Client: The target is the type II toxin-antitoxin system RelE family toxin from Ferroplasma acidiphilum: MTFEIVLTNEAENFIKKCDKDIRNRILKSIRRLEDDPEIEKPLTSILTGLWSLRIVDYRAIYQIKNNKLTVVVIKIGHRKNVY

The starting nanobody, numbered sequentially, is: EVQLVESGGGLVQAGDSLRLSCTASGRDSNPSTMAWFRQAPGKEREFVSVINRLLGLTDYADSVRGRFSISADSAKNTVYLQMNSLKPEDTAVYYCAVLGFRLRPRSLAVDEVNHWGQGTQVTVSS

This is the structural model for those sequences.
């Protein structure tokens, strides 16, 4: 079962500002969510309902919409300030 | 807010070619995912083609695959639809559209569109 990956404007703007190599690395990691959106553990507490994909020094915060087979990547940032 | 202006429509004969243009302007005038839709009289608006300009990926509706080609000019924030081997069935108002970033652009539904252009008429006579 394959999920469609959609980025919010905030997430899109982040990758547009990255140089090409960093952008490609981030997108390659995000593609893993197409086949397995639950590859990471879900976030808890005030962030319940969200997930975090680890990408070396970066994190992608995302939501899984199972009824639409869609992963919405909400935010991408450096691991120290993404949350 | 983005504004989309289409141009290049007109009246042509079957077998002819036309090139449509769509220029994005205003705040956030550099959307990555843009598309063409069309609406024939009495029919629902339907997907024609999509491009993700950042990734260089494209897709087409089956009815136009091989005849239409979507491309972009990054210097001008402009997307083109080259329409070759036109048929009377291609007669429609053609709309430019902006969508949210999709990792793999593919055939899209109307309710996925964030912004529409005003449309440009293409009429193909037999």
């Amino acid at each position: 079962m394959t999920f469609e990956i959609v980025l919010t404007n905030e997430a899109e703007n982040f990758i547009k500002k990255c140089d090409k190599d960093i952008r490609n690395r981030i997108l390659k990691s995000i593609r893993r969510l197409e086949d397995d959106p639950e590859i990471e553990k879900p976030l808890t507490s005030i962030l319940t309902g969200l997930w975090s994909l680890r990408i070396v020094d970066y994190r992608a915060i995302y939501q899984i919409k199972n009824n639409k087979l869609t992963v919405v990547v909400i935010k991408i940032g450096h691991r120290k300030n993404v949350y | 807010e983005v504004q989309l202006v289409e141009s290049g429509g007109g009246l042509v004969q079957a077998g002819d070619s036309l090139r449509l243009s769509c220029t994005a302007s205003g705040r956030d005038s550099n959307p990555s995912t843009m598309a063409w839709f069309r609406q024939a009289p009495g029919k629902e608006r339907e997907f024609v083609s999509v491009i993700n300009r950042l990734l260089g990926l494209t897709d087409y509706a089956d009815s136009v695959r091989g005849r239409f080609s979507i491309s972009a000019d990054s210097a001008k924030n402009t997307v083109y639809l080259q329409m070759n081997s036109l048929k009377p069935e291609d007669t429609a108002v053609y709309y430019c559209a902006v969508l949210g970033f999709r990792l793999r652009p593919r055939s899209l539904a109307v309710d996925e569109v964030n912004h529409w252009g005003q449309g440009t008429q293409v009429t193909v006579s037999s």

Consultant: Every structure and binding outcome here is a model's prediction, not a measurement.

Client: The first trial is S32→T in the binder's CDR1. The serine hydrogen-bonds to target E12, including through backbone. How does the swap affect affinity?

Consultant: Predicted affinity decreases. Threonine keeps a hydrogen bond to E12 but loses the backbone one, and binder L103 slips off target L27. The extra methyl may disturb a close fit.

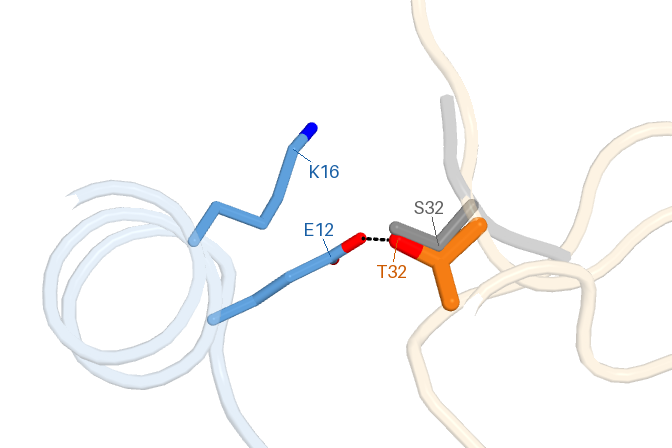
S32→T beside target E12 and K16, with the old side chain gray, the new one orange and target residues blue. Each close-up shows one of several predicted models, with close polar atoms joined by dashes; the text goes by what most predictions agree on, which may be fewer bonds.

Client: Next is S32→D + L103→I. Besides that serine, this changes a CDR3 leucine that pairs backbones with target I5 and rests against I5, L27 and R31. Improvement or regression?

Consultant: A large predicted regression, with no reliable pose. Aspartate could repel E12, and isoleucine's branching could crowd the backbone pairing, but the two effects can't be separated.

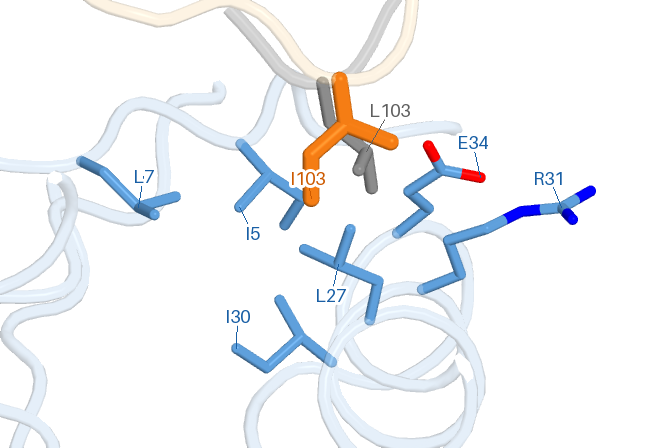
The L103→I swap with target I5, L7, L27, I30, R31 and E34.

Client: Both swaps in R102→L + R106→I replace CDR3 arginines that form salt bridges with target E4. R102 also lies against target V6. Any binding benefit?

Consultant: None; the pair is a major predicted liability. The binder's placement becomes uncertain. Neither new side chain can pair with a glutamate, so lost attraction to E4 is a plausible cause.

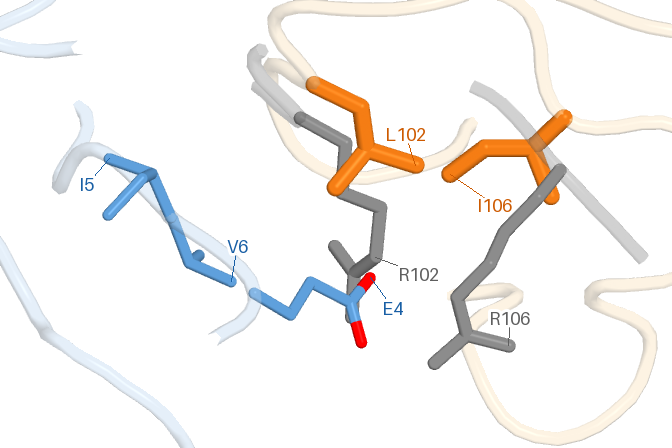
R102→L + R106→I with target E4, I5 and V6.

Client: Take R102→K + L103→R, at the arginine contacting target E4 and V6 and the leucine contacting I5, L27 and R31. Is it true that this would impair recognition?

Consultant: True, in the model, and again no dependable pose emerges. Lysine keeps the charge at 102, while arginine at 103 brings a positive charge to a largely nonpolar patch beside target R31. That looks unfavorable, though either swap could be responsible.

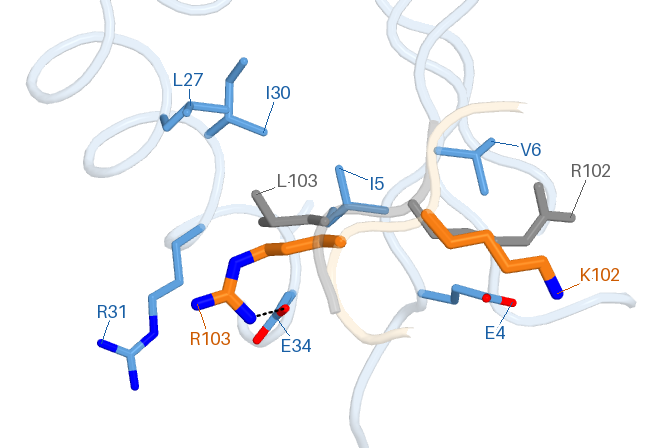
R102→K + L103→R with target E4, I5, V6, L27, I30, R31 and E34.

Client: E112→Y replaces a CDR3 glutamate close to the like charge of target E4. Is binding up, down or flat?

Consultant: Flat, as predicted, so the starting design stays. Tyrosine makes no lasting contact with the target, and removing the apparent repulsion seems to count for little.

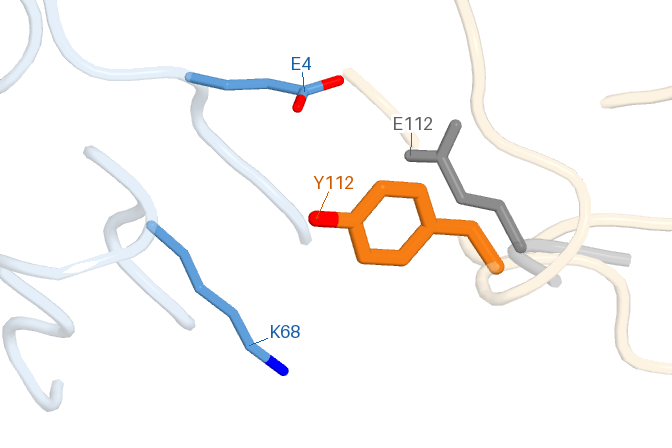
E112→Y with target E4 and K68.

Client: In CDR2, L54 sits against target I15 and R23. Can you tell me whether binding gets worse or better with L54→Y?

Consultant: Worse, by prediction. Tyrosine keeps both contacts and reaches L27. Binder F101 gains a backbone hydrogen bond to target E12 and contact with L27, and binder L103 meets E34. However, the backbone bonds from binder N30, S32 and F101 to target K16, E12 and L7, respectively, disappear. The larger ring probably displaces the neighboring loops.

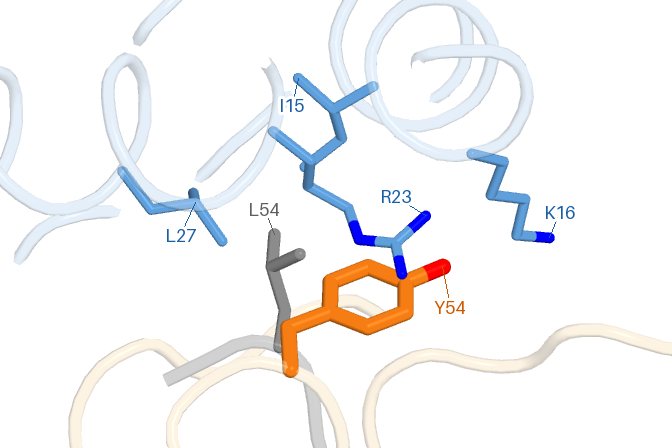
L54→Y, with the old binder laid onto the new pose, near target I15, K16, R23 and L27.

Client: Now L103→P + E112→K. The leucine has its backbone bond to target I5 and contacts with I5, L27 and R31, and the glutamate is near E4. What is the effect on affinity?

Consultant: Predicted affinity increases, making this the best design so far. Proline gives up the backbone bond and L27 but still lies against I5 and R31. Binder F101 trades target I15 for L27, and K112 only grazes E4 and T70. Proline may stiffen CDR3, and lysine may suit the charge around E4, but neither can be credited alone.

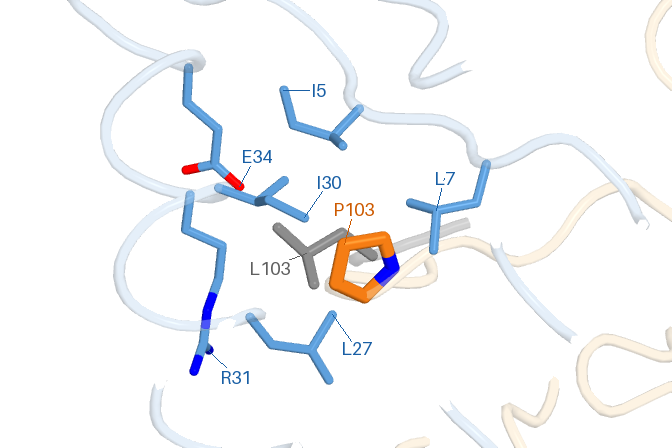
The L103→P swap with target I5, L7, L27, I30, R31 and E34.

Client: On that design, CDR3's F101 pairs backbones with target L7 and nestles against L7, E12 and L27. Is F101→M an improvement or a regression?

Consultant: A predicted regression. Methionine keeps all those contacts, and binder P103 even adds target L7 and L27, so the contacts don't explain it. A rigid aromatic ring may fill this space better than a flexible chain.

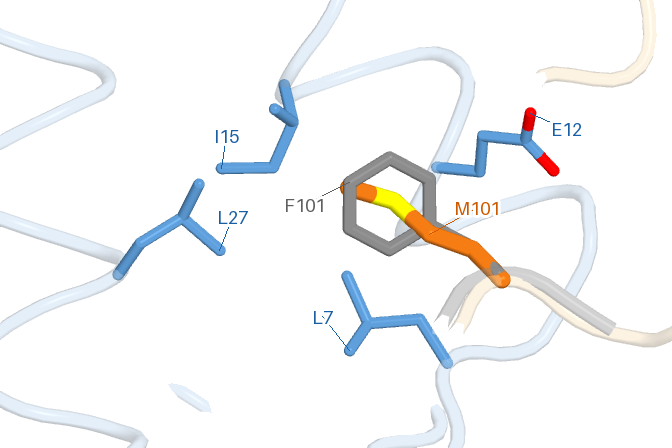
F101→M with target L7, E12, I15 and L27.

Client: Its neighbor G100 only brushes target V6 and L7. Any benefit from G100→L?

Consultant: Yes, a predicted benefit, and it joins the best design so far. Leucine settles onto V6, while binder L54 gains target K16 and F101 regains I15. It probably helps by covering a nonpolar side chain that glycine leaves exposed.

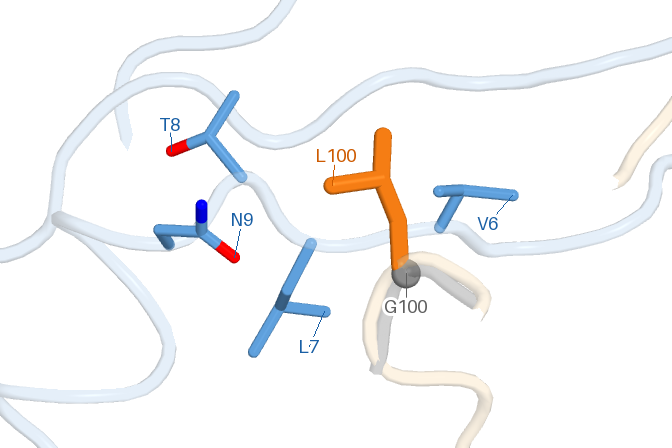
G100→L with target V6, L7, T8 and N9.

Client: Further along CDR3, L108 makes only glancing contact with target E4. L108→G would impair recognition: true?

Consultant: True, the model says. Glycine has no stable target contact. Binder K112 gains a salt bridge to E4 and P103 reaches L7 and L27, but binder L55 loses L27. The leucine may support the loop's shape, which glycine would loosen.

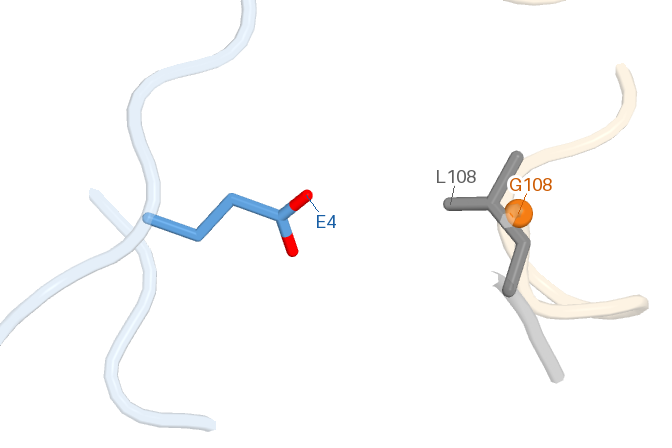
L108→G with target E4.

Client: CDR1's N30 has a backbone hydrogen bond with target K16. Up, down or flat after N30→L?

Consultant: Predicted binding is flat, so asparagine stays. Leucine scarcely meets K16 and the hydrogen bond is gone, which suggests that bond contributes little.

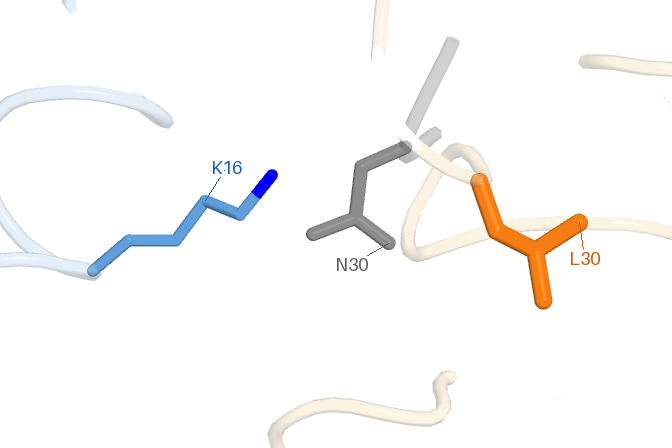
N30→L with target K16.

Client: Back in CDR3, L100 rests on target V6. Does binding get worse or better with L100→T?

Consultant: Most likely worse, going by the prediction. Threonine still touches V6, while binder P103 gains target L7 and loses target R31. Since leucine beats both glycine and threonine, a larger nonpolar side chain seems to cover V6 best.

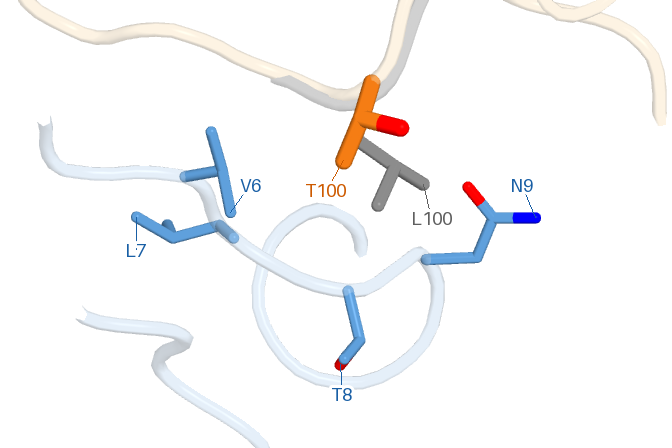
L100→T with target V6, L7, T8 and N9.

Client: Consider S32→K + R104→W. The serine hydrogen-bonds to target E12, and the CDR3 arginine forms a salt bridge with target E34 while lying near target R31. How does affinity respond?

Consultant: Predicted affinity falls sharply, and the pose moves. K32 lies against target K16 without bonding to E12, and W104 contacts I5, L27, I30 and R31 without the salt bridge. Binder N30, F101 and P103 lose their links to target K16, I15 and R31, respectively. The new packing apparently can't replace the polar contacts, though each swap's share is unknown.

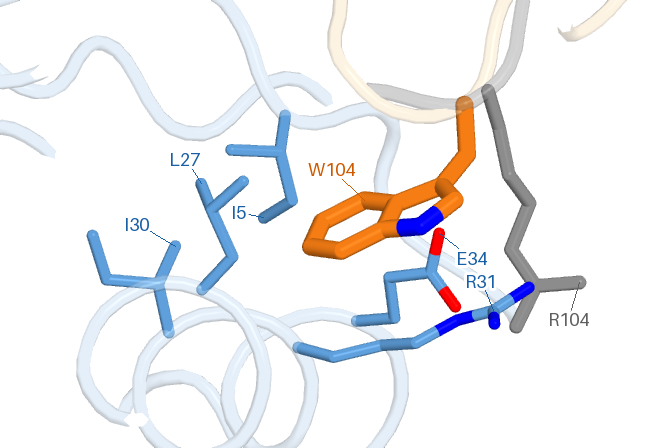
The R104→W swap with target I5, L27, I30, R31 and E34.

Client: The binder's P31, in CDR1, hardly reaches target E12. Is P31→R an improvement or a regression?

Consultant: A predicted improvement, carried into the best design so far. Arginine forms a salt bridge with E12, hydrogen-bonds to N13 and to N9, including its backbone, and lies along N9 and E12. Its reach and many hydrogen-bond donors suit this polar helix face, apparently outweighing the nearby positive charge of target K16.

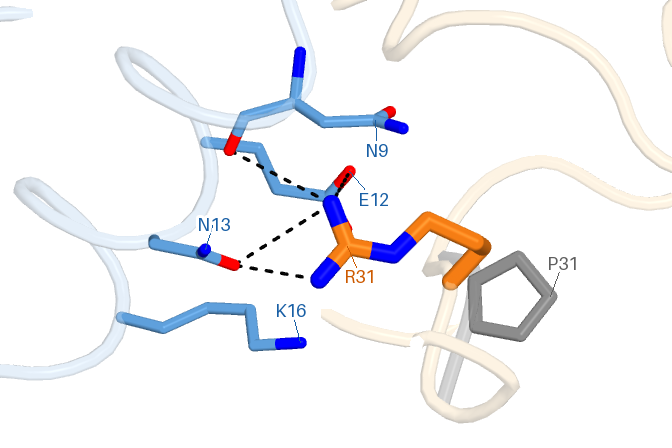
P31→R with target N9, E12, N13 and K16.

Client: CDR2's L55 leans on target L27. Any benefit from L55→V?

Consultant: No predicted benefit and no harm, so leucine stays. The shorter valine only skims L27, suggesting this contact is secondary.

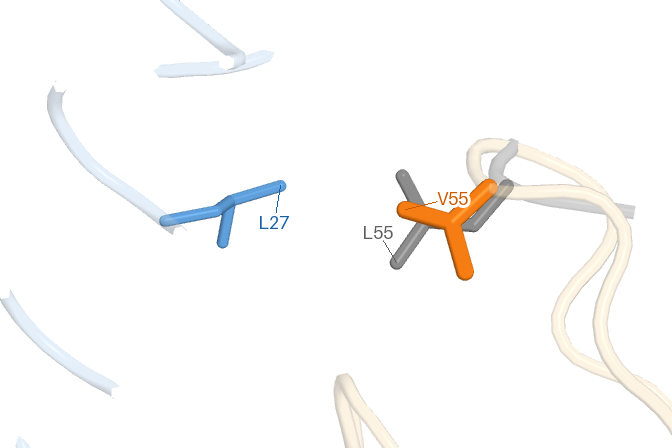
L55→V with target L27.

Client: The binder's R31 engages target N9, E12 and N13. Is it true that R31→F would impair recognition?

Consultant: True, recognition is predicted to suffer. Phenylalanine just brushes N9 and E12, with no salt bridge or hydrogen bonds. Like the original proline, it lacks the charge and donors this surface appears to reward.

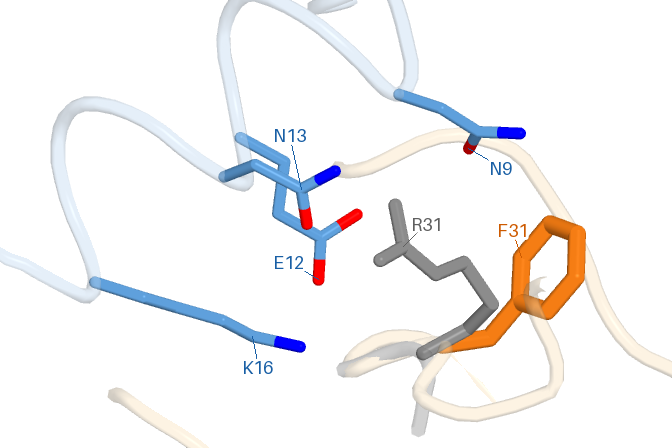
Binder R31→F with target N9, E12, N13 and K16.

Client: Now R102→L by itself. The arginine lies against target E4 and V6 and forms a salt bridge with E4. Up, down or flat?

Consultant: Far down in the prediction, with a shifted pose. Leucine pairs backbones with target I5 and contacts I5, L27 and R31, much as L103 does in the starting design. Binder R31 loses its hydrogen bonds to N9 and its packing on E12, and bonds to L7's backbone. Binder D28 meets target N9, and binder R53 approaches the like charge of K16. The arginine probably holds CDR3 in register, and its loss could also account for the earlier result with R102→L + R106→I.

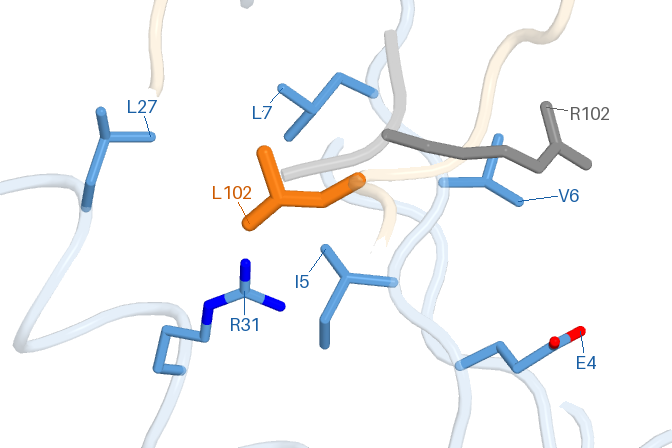
R102→L with target E4, I5, V6, L7, L27 and R31.

Client: Which design is best overall?

Consultant: The one carrying P31→R + G100→L + L103→P + E112→K. It is predicted to bind far better than the start, with a confidently modelled interface: EVQLVESGGGLVQAGDSLRLSCTASGRDSNRSTMAWFRQAPGKEREFVSVINRLLGLTDYADSVRGRFSISADSAKNTVYLQMNSLKPEDTAVYYCAVLLFRPRPRSLAVDKVNHWGQGTQVTVSS

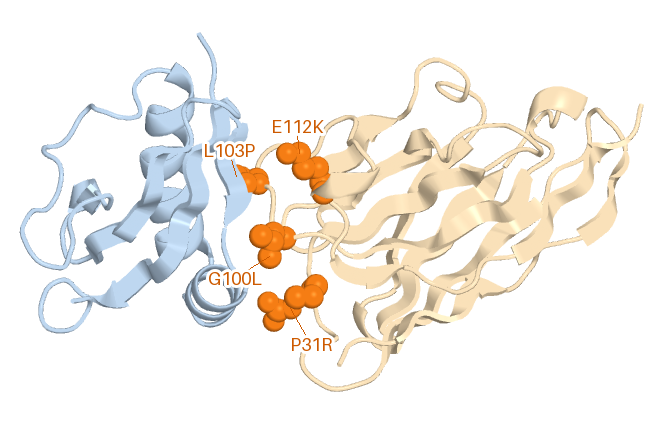
The final complex, with the target pale blue, the binder pale orange and the side chains that differ from the start as orange spheres.

Client: What does this target want from a binder?

Consultant: The predictions favor a CDR3 laid along the target's E4 to L7 strand. That means leucine at binder position 100 over V6, an aromatic F101 pairing backbones with L7 and packing among L7, E12, I15 and L27, and above all R102 holding E4. P103 against I5 and K112 are favored as a pair. R104 bridges to target E34, though its contribution is never isolated.

On the target's polar helix, they favor arginine at binder position 31 for N9, E12 and N13, with a small serine at 32 bonding to E12. Binder positions 30 and 55 tolerate the swaps tried.

They disfavor a nonpolar residue at 102 or 31, tyrosine's bulk at 54, methionine at 101, threonine at 32 or 100, and glycine at 108. Extra contacts tend not to pay in these models when they cost the salt bridges and backbone bonds that position the loops.